A phenylalanine in a loop near the N-terminus marks one side of the binding site on the target, a DUF2384 domain-containing protein from Pseudomonadota. The binder is an 82-residue, three-helix minibinder, and each step compares a variant with the running best. All structures and outcomes here come from computed models of the interface, not from measurement.

Target sequence: MNSPFEHPEKEALMLARARSAVLNSGDWMSAPQISEAAGFSPTNPSIQPGKWKRAGAIFAIRHNGVDYYPSFGLDPSNGYRPLKSLSAVVEVLGRIKDGWGMAYWFQSVNSYLGGKRPQDLLATAPERVLAAAVEEVQEIAHG

Starting binder: SKSPEMKKRVLKIIENHMKVLQKAIDNPSKDLPDINVASFVNSGQMLKQIYENTKDKEIKKKVAKAWKLFLKLFDKVEAELQ

Modelled complex:
């Protein structure tokens, strides 16, 4: 059976528009932006989002050589450290998605979440967000 | 076996994604255009990954039909953004 994915030029346009929408959403911060928001000083050297990403505590999108981190996954009341619930979601999604793929998923309306976006529920209903991520991976990876 | 239950779930998630996209286009809202673009890419990547991971001919045919609908829906969004 021949590939059904016709019109790669349209797909490229969709991707470019989606990346622009993500970057322009206001939901993404560079490491310097996180440091500034957290009130960085010589006595607060622990703002190291790259280390958090390598440990699986958060994910990033990479744009023009710079990593950006999701503000909806950070906890301003805890020194802008990642929400504790985020690592489980990143682990599950990371089996089938890269950072940009995760960004699209978090920004998408999700029928399992009653038409809400995962990013809007992560802080308040993390168990529902994790369940939605598990559902996504099961259908894609095991089908 | 476990495959028949999983197959039904795969077919249903494809249908659910396409219904969400169709509803957004049939009832356009100024508040939804940016959300719709991310949803389009998420759904398109899901279709490709399902197609690559399955050997089931019915699932492959469902993906192919969904992709044609996906392209029609994207063309409508494109026309409205111009």
């Amino acid at each position: 059976m021949n590939s059904p994915f016709e019109h790669p030029e349209k797909e490229a346009l969709m991707l470019a528009r989606a990346r622009s929408a993500v970057l322009n959403s206001g939901d993404w911060m560079s490491a310097p932006q996180i440091s500034e928001a957290a009130g960085f000083s010589p006595t607060n050297p622990s703002i190291q989002p790259g280390k958090w990403k390598r440990a699986g505590a958060i994910f990033a999108i990479r744009h023009n050589g710079v990593d950006y981190y999701p503000s909806f996954g950070l906890d301003p009341s805890n020194g802008y450290r990642p929400l504790k619930s985020l690592s489980a979601v990143v682990e599950v999604l990371g089996r089938i998605k890269d950072g940009w793929g995760m960004a699209y998923w978090f920004q998408s309306v999700n029928s399992y979440l009653g038409g809400k976006r995962p990013q809007d529920l992560l802080a308040t209903a993390p168990e529902r967000v994790l369940a939605a991520a598990v559902e996504e991976v099961q259908e894609i990876a095991h089908g | 076996s476990k495959s028949p239950e999983m197959k039904k779930r795969v077919l249903k998630i494809i249908e659910n994604h396409m219904k969400v996209l169709q509803k957004a286009i049939d009832n356009p809202s100024k508040d939804l255009p940016d959300i719709n673009v991310a949803s389009f890419v998420n759904s398109g990547q899901m279709l490709k990954q399902i197609y690559e991971n399955t050997k089931d001919k019915e699932i492959k045919k469902k993906v192919a039909k969904a992709w044609k609908l996906f392209l029609k829906l994207f063309d409508k969004v494109e026309a409205e953004l111009q």

At the start, the binder's second helix lies across target A18, Y104 and W105. Its third helix follows the target's N-terminal region from P4 to R17, and its first reaches target E139.

## Step 1: L73→V

The L73→V variant is predicted to bind about as strongly as the start. Binder L73, in helix 3, has no steady target contact, and valine only grazes target M14, so little appears to be at stake. Leucine stays.

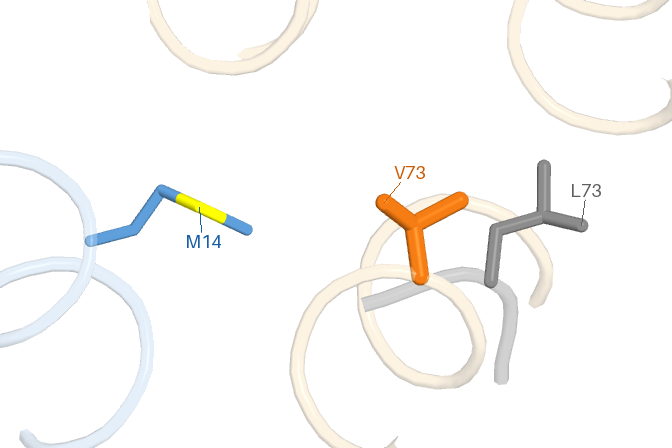
L73→V beside target M14, with the old side chain gray, the new one orange and target residues blue. Each close-up shows one of several predicted models, with close polar atoms joined by dashes; the text follows the consensus of the predictions, so the two can differ.

## Step 2: Q45→E and F74→A

With Q45→E and F74→A on the binder, predicted affinity roughly matches the running best. Position 45, in helix 2, rests against target Y104 as either amide or acid. In helix 3, replacing the ring at 74 with a methyl keeps target M14 and trades L13 for K10. Neither edit is kept.

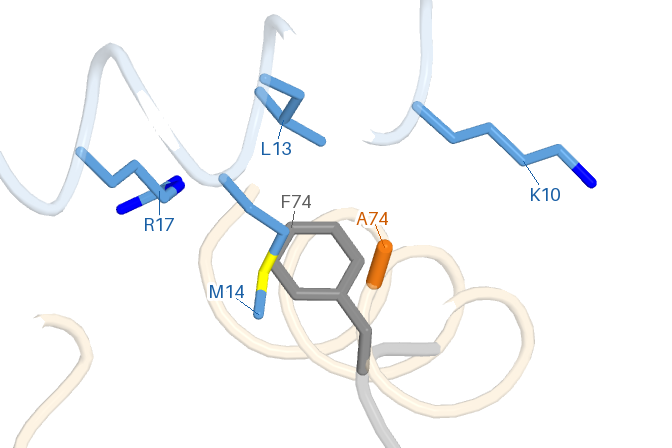
F74→A with target K10, L13, M14 and R17.

## Step 3: Y51→L

Relative to the running best, Y51→L is expected to bind worse. The tyrosine, late in helix 2, covers target P4 and F5, whereas leucine reaches only F5. Binder W67 picks up P4, apparently without making up the loss. A flat ring probably suits this proline and phenylalanine surface better than a branched chain, and Y51 stays.

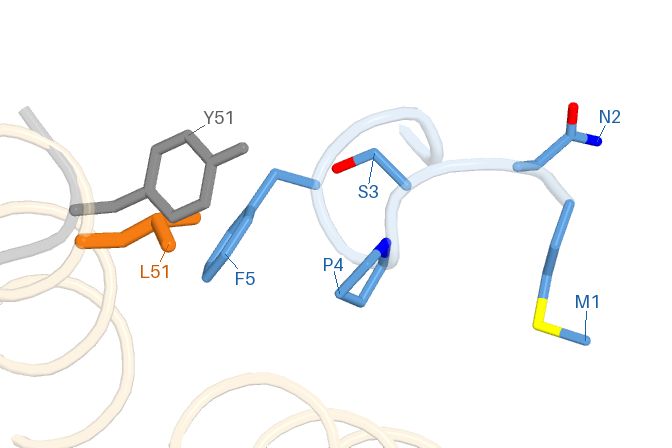
Y51→L with the target's N-terminal residues, including P4 and F5.

## Step 4: F74→Y and E78→D

In the modelled complex, F74→Y with E78→D is a roughly affinity-neutral change. Tyrosine keeps target M14 but loses L13. One turn along helix 3, the shorter aspartate gives up the salt bridge to target R17, which suggests that this bridge contributes little. The pair is set aside.

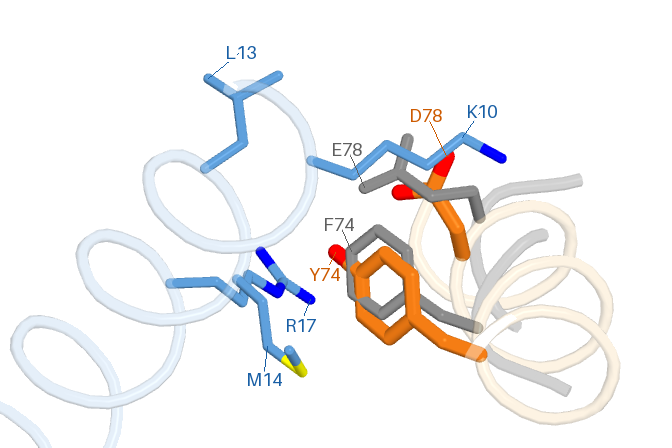
F74→Y and E78→D with target K10, L13, M14 and R17.

## Step 5: K48→L and E78→D

Put simply, K48→L with E78→D is predicted to make the binder stick less tightly. Binder K48, in helix 2, lays its carbon chain against target F5 and pairs its charge with E11. Leucine keeps only F5, and binder V63 loses touch with that ring. Since D78 retains the bridge to target R17 here, position 48 is the likelier cause, though it is not isolated. Both edits are dropped.

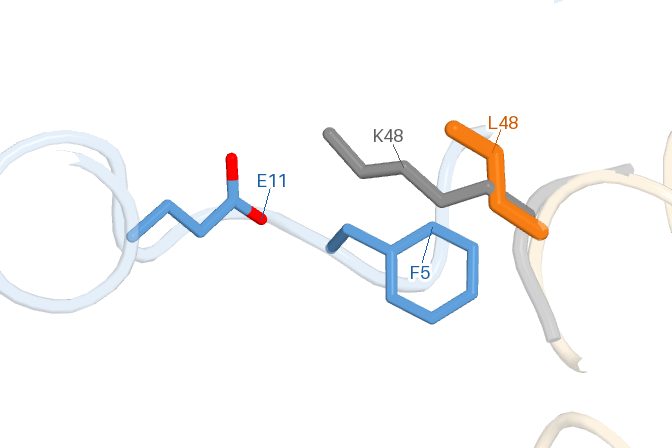
K48→L with target F5 and E11.

## Step 6: Q45→E and K48→R

With Q45→E and K48→R, computed binding comes out weaker than for the running best. Binder E45 still meets target Y104, and R48 keeps target F5 and the salt bridge to E11, though it no longer packs against E11. Farther off, binder R9 and I35 lose their target contacts, but they also do so in the neutral step 2. The contacts give no clear explanation, and neither edit is retained.

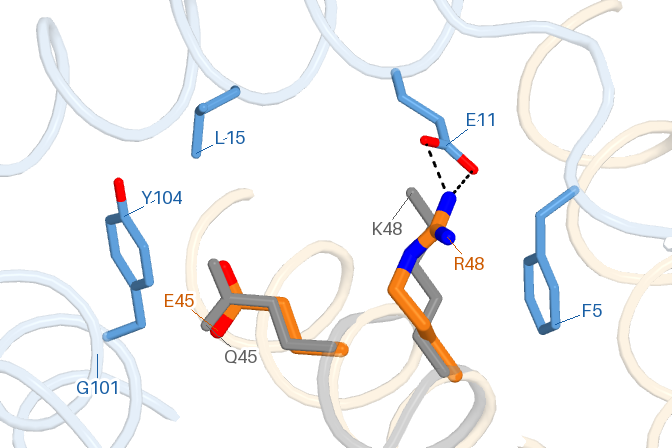
K48→R and Q45→E with target F5, E11, L15, G101 and Y104.

## Step 7: R9→N

The R9→N variant is expected to bind about as strongly as the running best. In helix 1, asparagine still touches target E139 but cannot form arginine's salt bridge, so that charge pair seems dispensable. R9 remains.

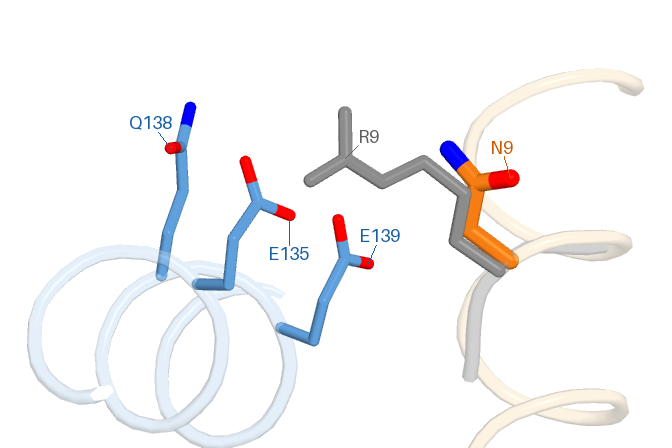
R9→N with target E135, Q138 and E139.

## Step 8: Q49→R

Placing Q49→R on the binder leaves modelled affinity about level with the running best. Both side chains reach from helix 2 to touch target I140 and hydrogen-bond to the backbone of I96. The longer arginine also lies against I96, to no evident benefit, and is not adopted.

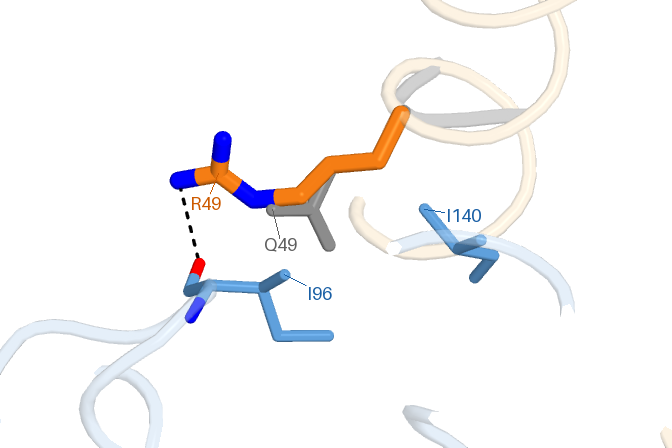
Q49→R with target I96 and I140.

## Step 9: A38→V

Relative to the running best, A38→V is predicted to bind about the same. The alanine, in helix 2, touches target Q107, and valine extends to A18, V22 and Y104 as well. However, the backbone hydrogen bond to target S108 disappears, and binder N42 parts from target W105. Gains and losses may cancel, and alanine stays.

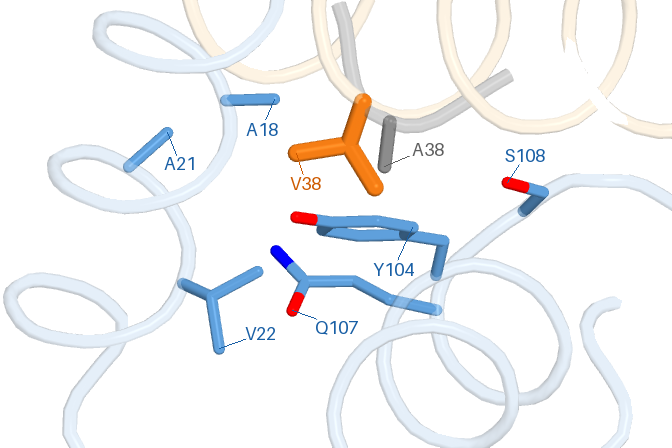
A38→V with target A18, V22, Y104, Q107 and S108.

## Step 10: K48→L and A64→L

For the binder in complex with the target, K48→L with A64→L is computed to reduce affinity. Position 64, in helix 3, touches target P4 before and after, while leucine at 48 again keeps F5 and loses E11. The repeat of step 5's result points toward K48→L without isolating it. The pair is discarded.

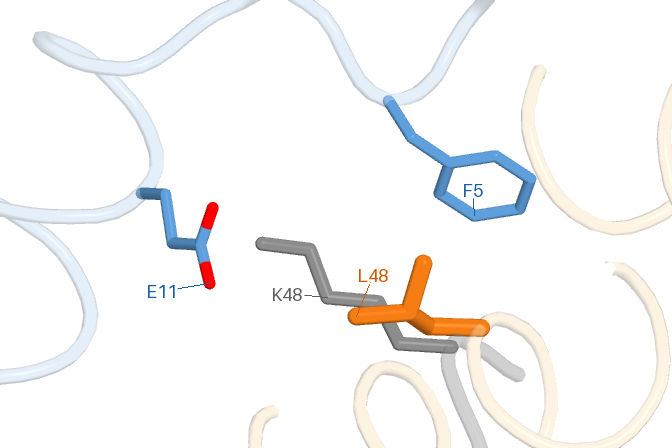
K48→L beside target F5 and E11.

## Step 11: D31→K and F74→A

In the prediction, D31→K with F74→A makes the binder stick more tightly. Loop position 31 has no steady target contact with either charge, and A74 touches target K10 and M14 as in step 2. Close to position 31, binder L32 gains a backbone hydrogen bond to target R17, and binder D34 gains a salt bridge to it. Binder M46 also reaches target E136, while binder R9 lets go of E139.

The loop may settle better around R17, but neither edit can take sole credit. Both are carried forward in the new running best.

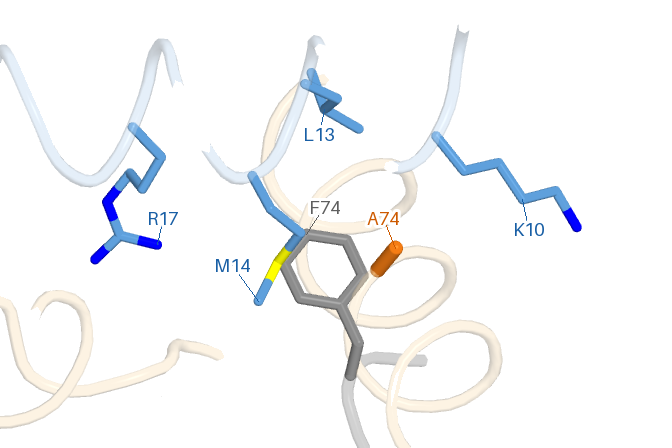
F74→A among target K10, L13, M14 and R17.

## Step 12: T54→V

With T54→V, predicted binding comes out about equal to the running best. Valine lacks the hydroxyl of this loop threonine, loses the hydrogen bond to the backbone of target G143, and only brushes H142. Holding the target's C-terminal tip therefore seems to matter little. T54 stays.

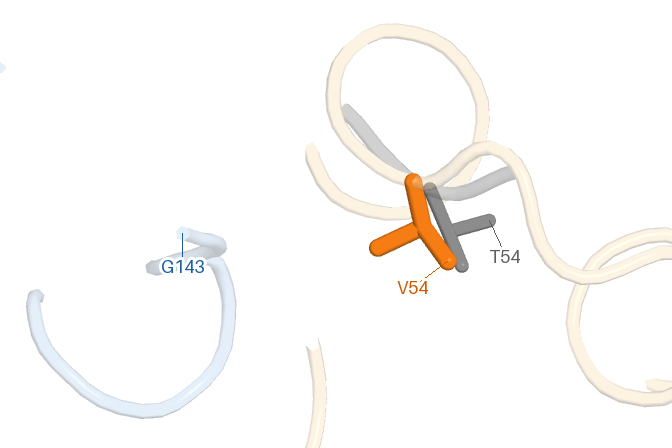
T54→V with target G143.

## Step 13: F40→A

The F40→A variant is predicted to bind more strongly. Position 40, in helix 2, only skims target M14 with either side chain, so its own contacts do not explain the gain. The changes lie largely in helix 1, where M6 shifts from target H142 to E139, R9 regains its bridge to target E139, and N16 meets target S111. Removing the ring may let the helices seat differently. The edit joins the running best.

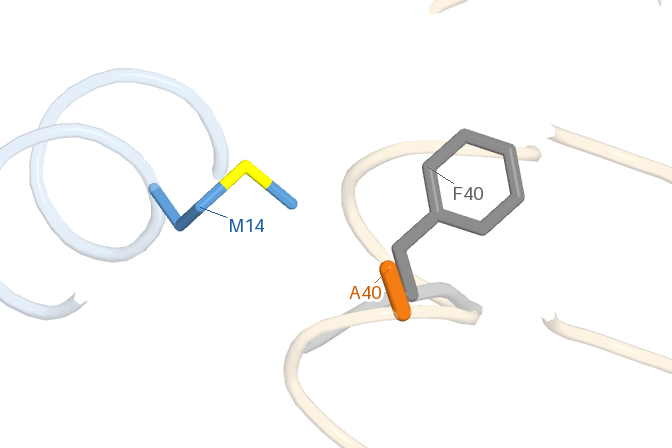
F40→A with target M14.

## Step 14: K2→I and A38→I

With K2→I and A38→I on the binder, computed affinity stays close to the running best. Near the binder's N-terminus, I2 reaches target G143, where lysine has no steady contact. Binder I38 keeps target Q107 and adds A21, V22 and Y104, but binder N42 loses a hydrogen bond to target K97. As in step 9, extra bulk at 38 brings no apparent advantage, and neither edit is kept.

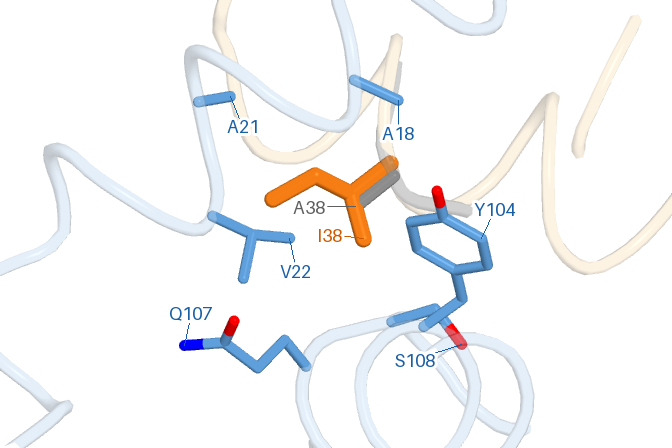
A38→I with target A21, V22, Y104 and Q107.

## Step 15: L32→M and L71→K

Relative to the running best, L32→M with L71→K is expected to bind much the same. Loop residue 32 holds target R17 through its backbone, which methionine does too. In helix 3, K71 exchanges leucine's packing against target H7 and K10 for a salt bridge to E6, plausibly an even trade. Both leucines remain.

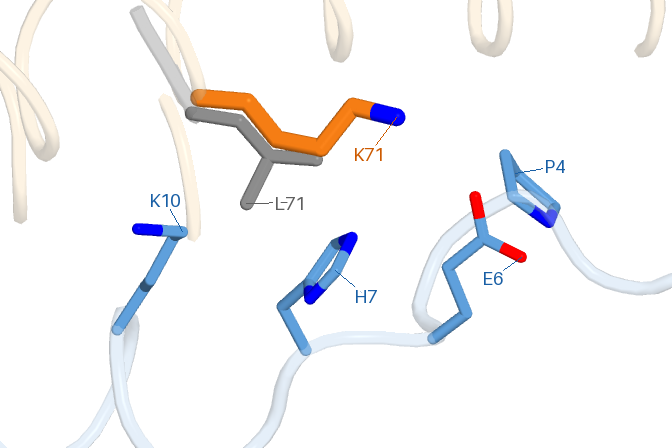
L71→K with target P4, E6, H7 and K10.

## Step 16: L73→V

In the modelled complex, L73→V is again about affinity-neutral. Binder L73 now sits against target M14, and the smaller valine preserves that nonpolar contact, so either seems adequate. The running best is unchanged.

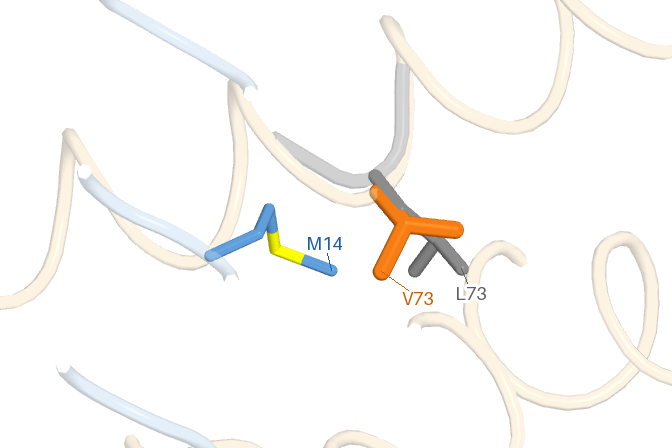
L73→V with target M14.

## Step 17: K48→Y and D75→T

Put simply, K48→Y with D75→T is predicted to leave the binder sticking much as before. Tyrosine keeps target F5 but loses the salt bridge to E11. In helix 3, T75 replaces a salt bridge to target K10 with a hydrogen bond, while binder E78 takes up a bridge to K10. The E11 bridge thus appears replaceable, perhaps because a ring suits F5 better than leucine does, or because the second edit compensates. Neither edit is adopted.

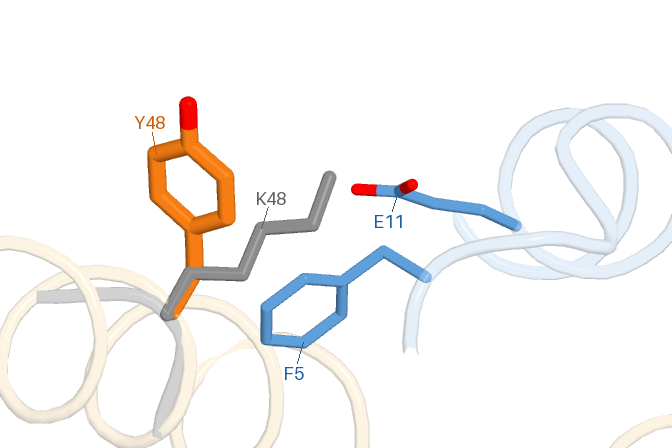
K48→Y with target F5 and E11.

## The overall best and what the target favors

The overall best is the step 13 design, which carries D31→K, F40→A and F74→A and is predicted to bind far better than the start.

Final binder: SKSPEMKKRVLKIIENHMKVLQKAIDNPSKKLPDINVASAVNSGQMLKQIYENTKDKEIKKKVAKAWKLFLKLADKVEAELQ

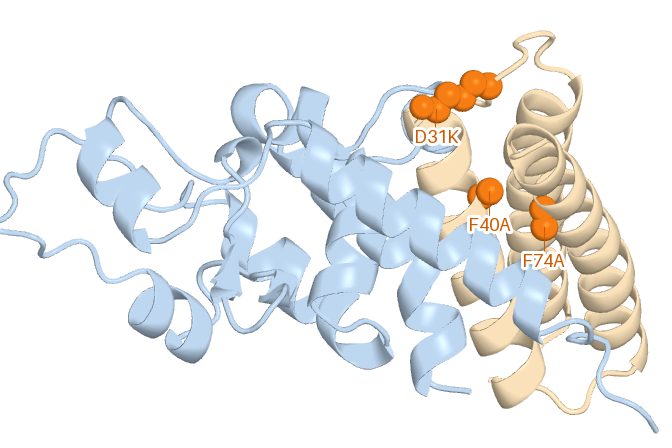
The whole final complex, with the target pale blue, the binder pale orange and the side chains that differ from the start as orange spheres.

In the models, helix 2 carries the center of the interface. Nonpolar binder V37 and V41 meet the target helix around A18, N42 lies against target Y104 and W105 while hydrogen-bonding to K97 and S108, and binder M46 and I50 cover target I140. These positions are never varied, so their importance is inferred from contacts alone.

The predictions favor an aromatic ring at binder 51 over target P4 and F5, and lysine at 48 between target F5 and E11, with tyrosine tolerated there alongside T75. They also favor a small side chain at 40, and K31 together with A74, a combination in which binder L32 and D34 engage target R17. They disfavor leucine at 51 and, in the pairings tried, leucine or arginine at 48. Larger side chains at 38 or 49 add contact without improving predicted binding.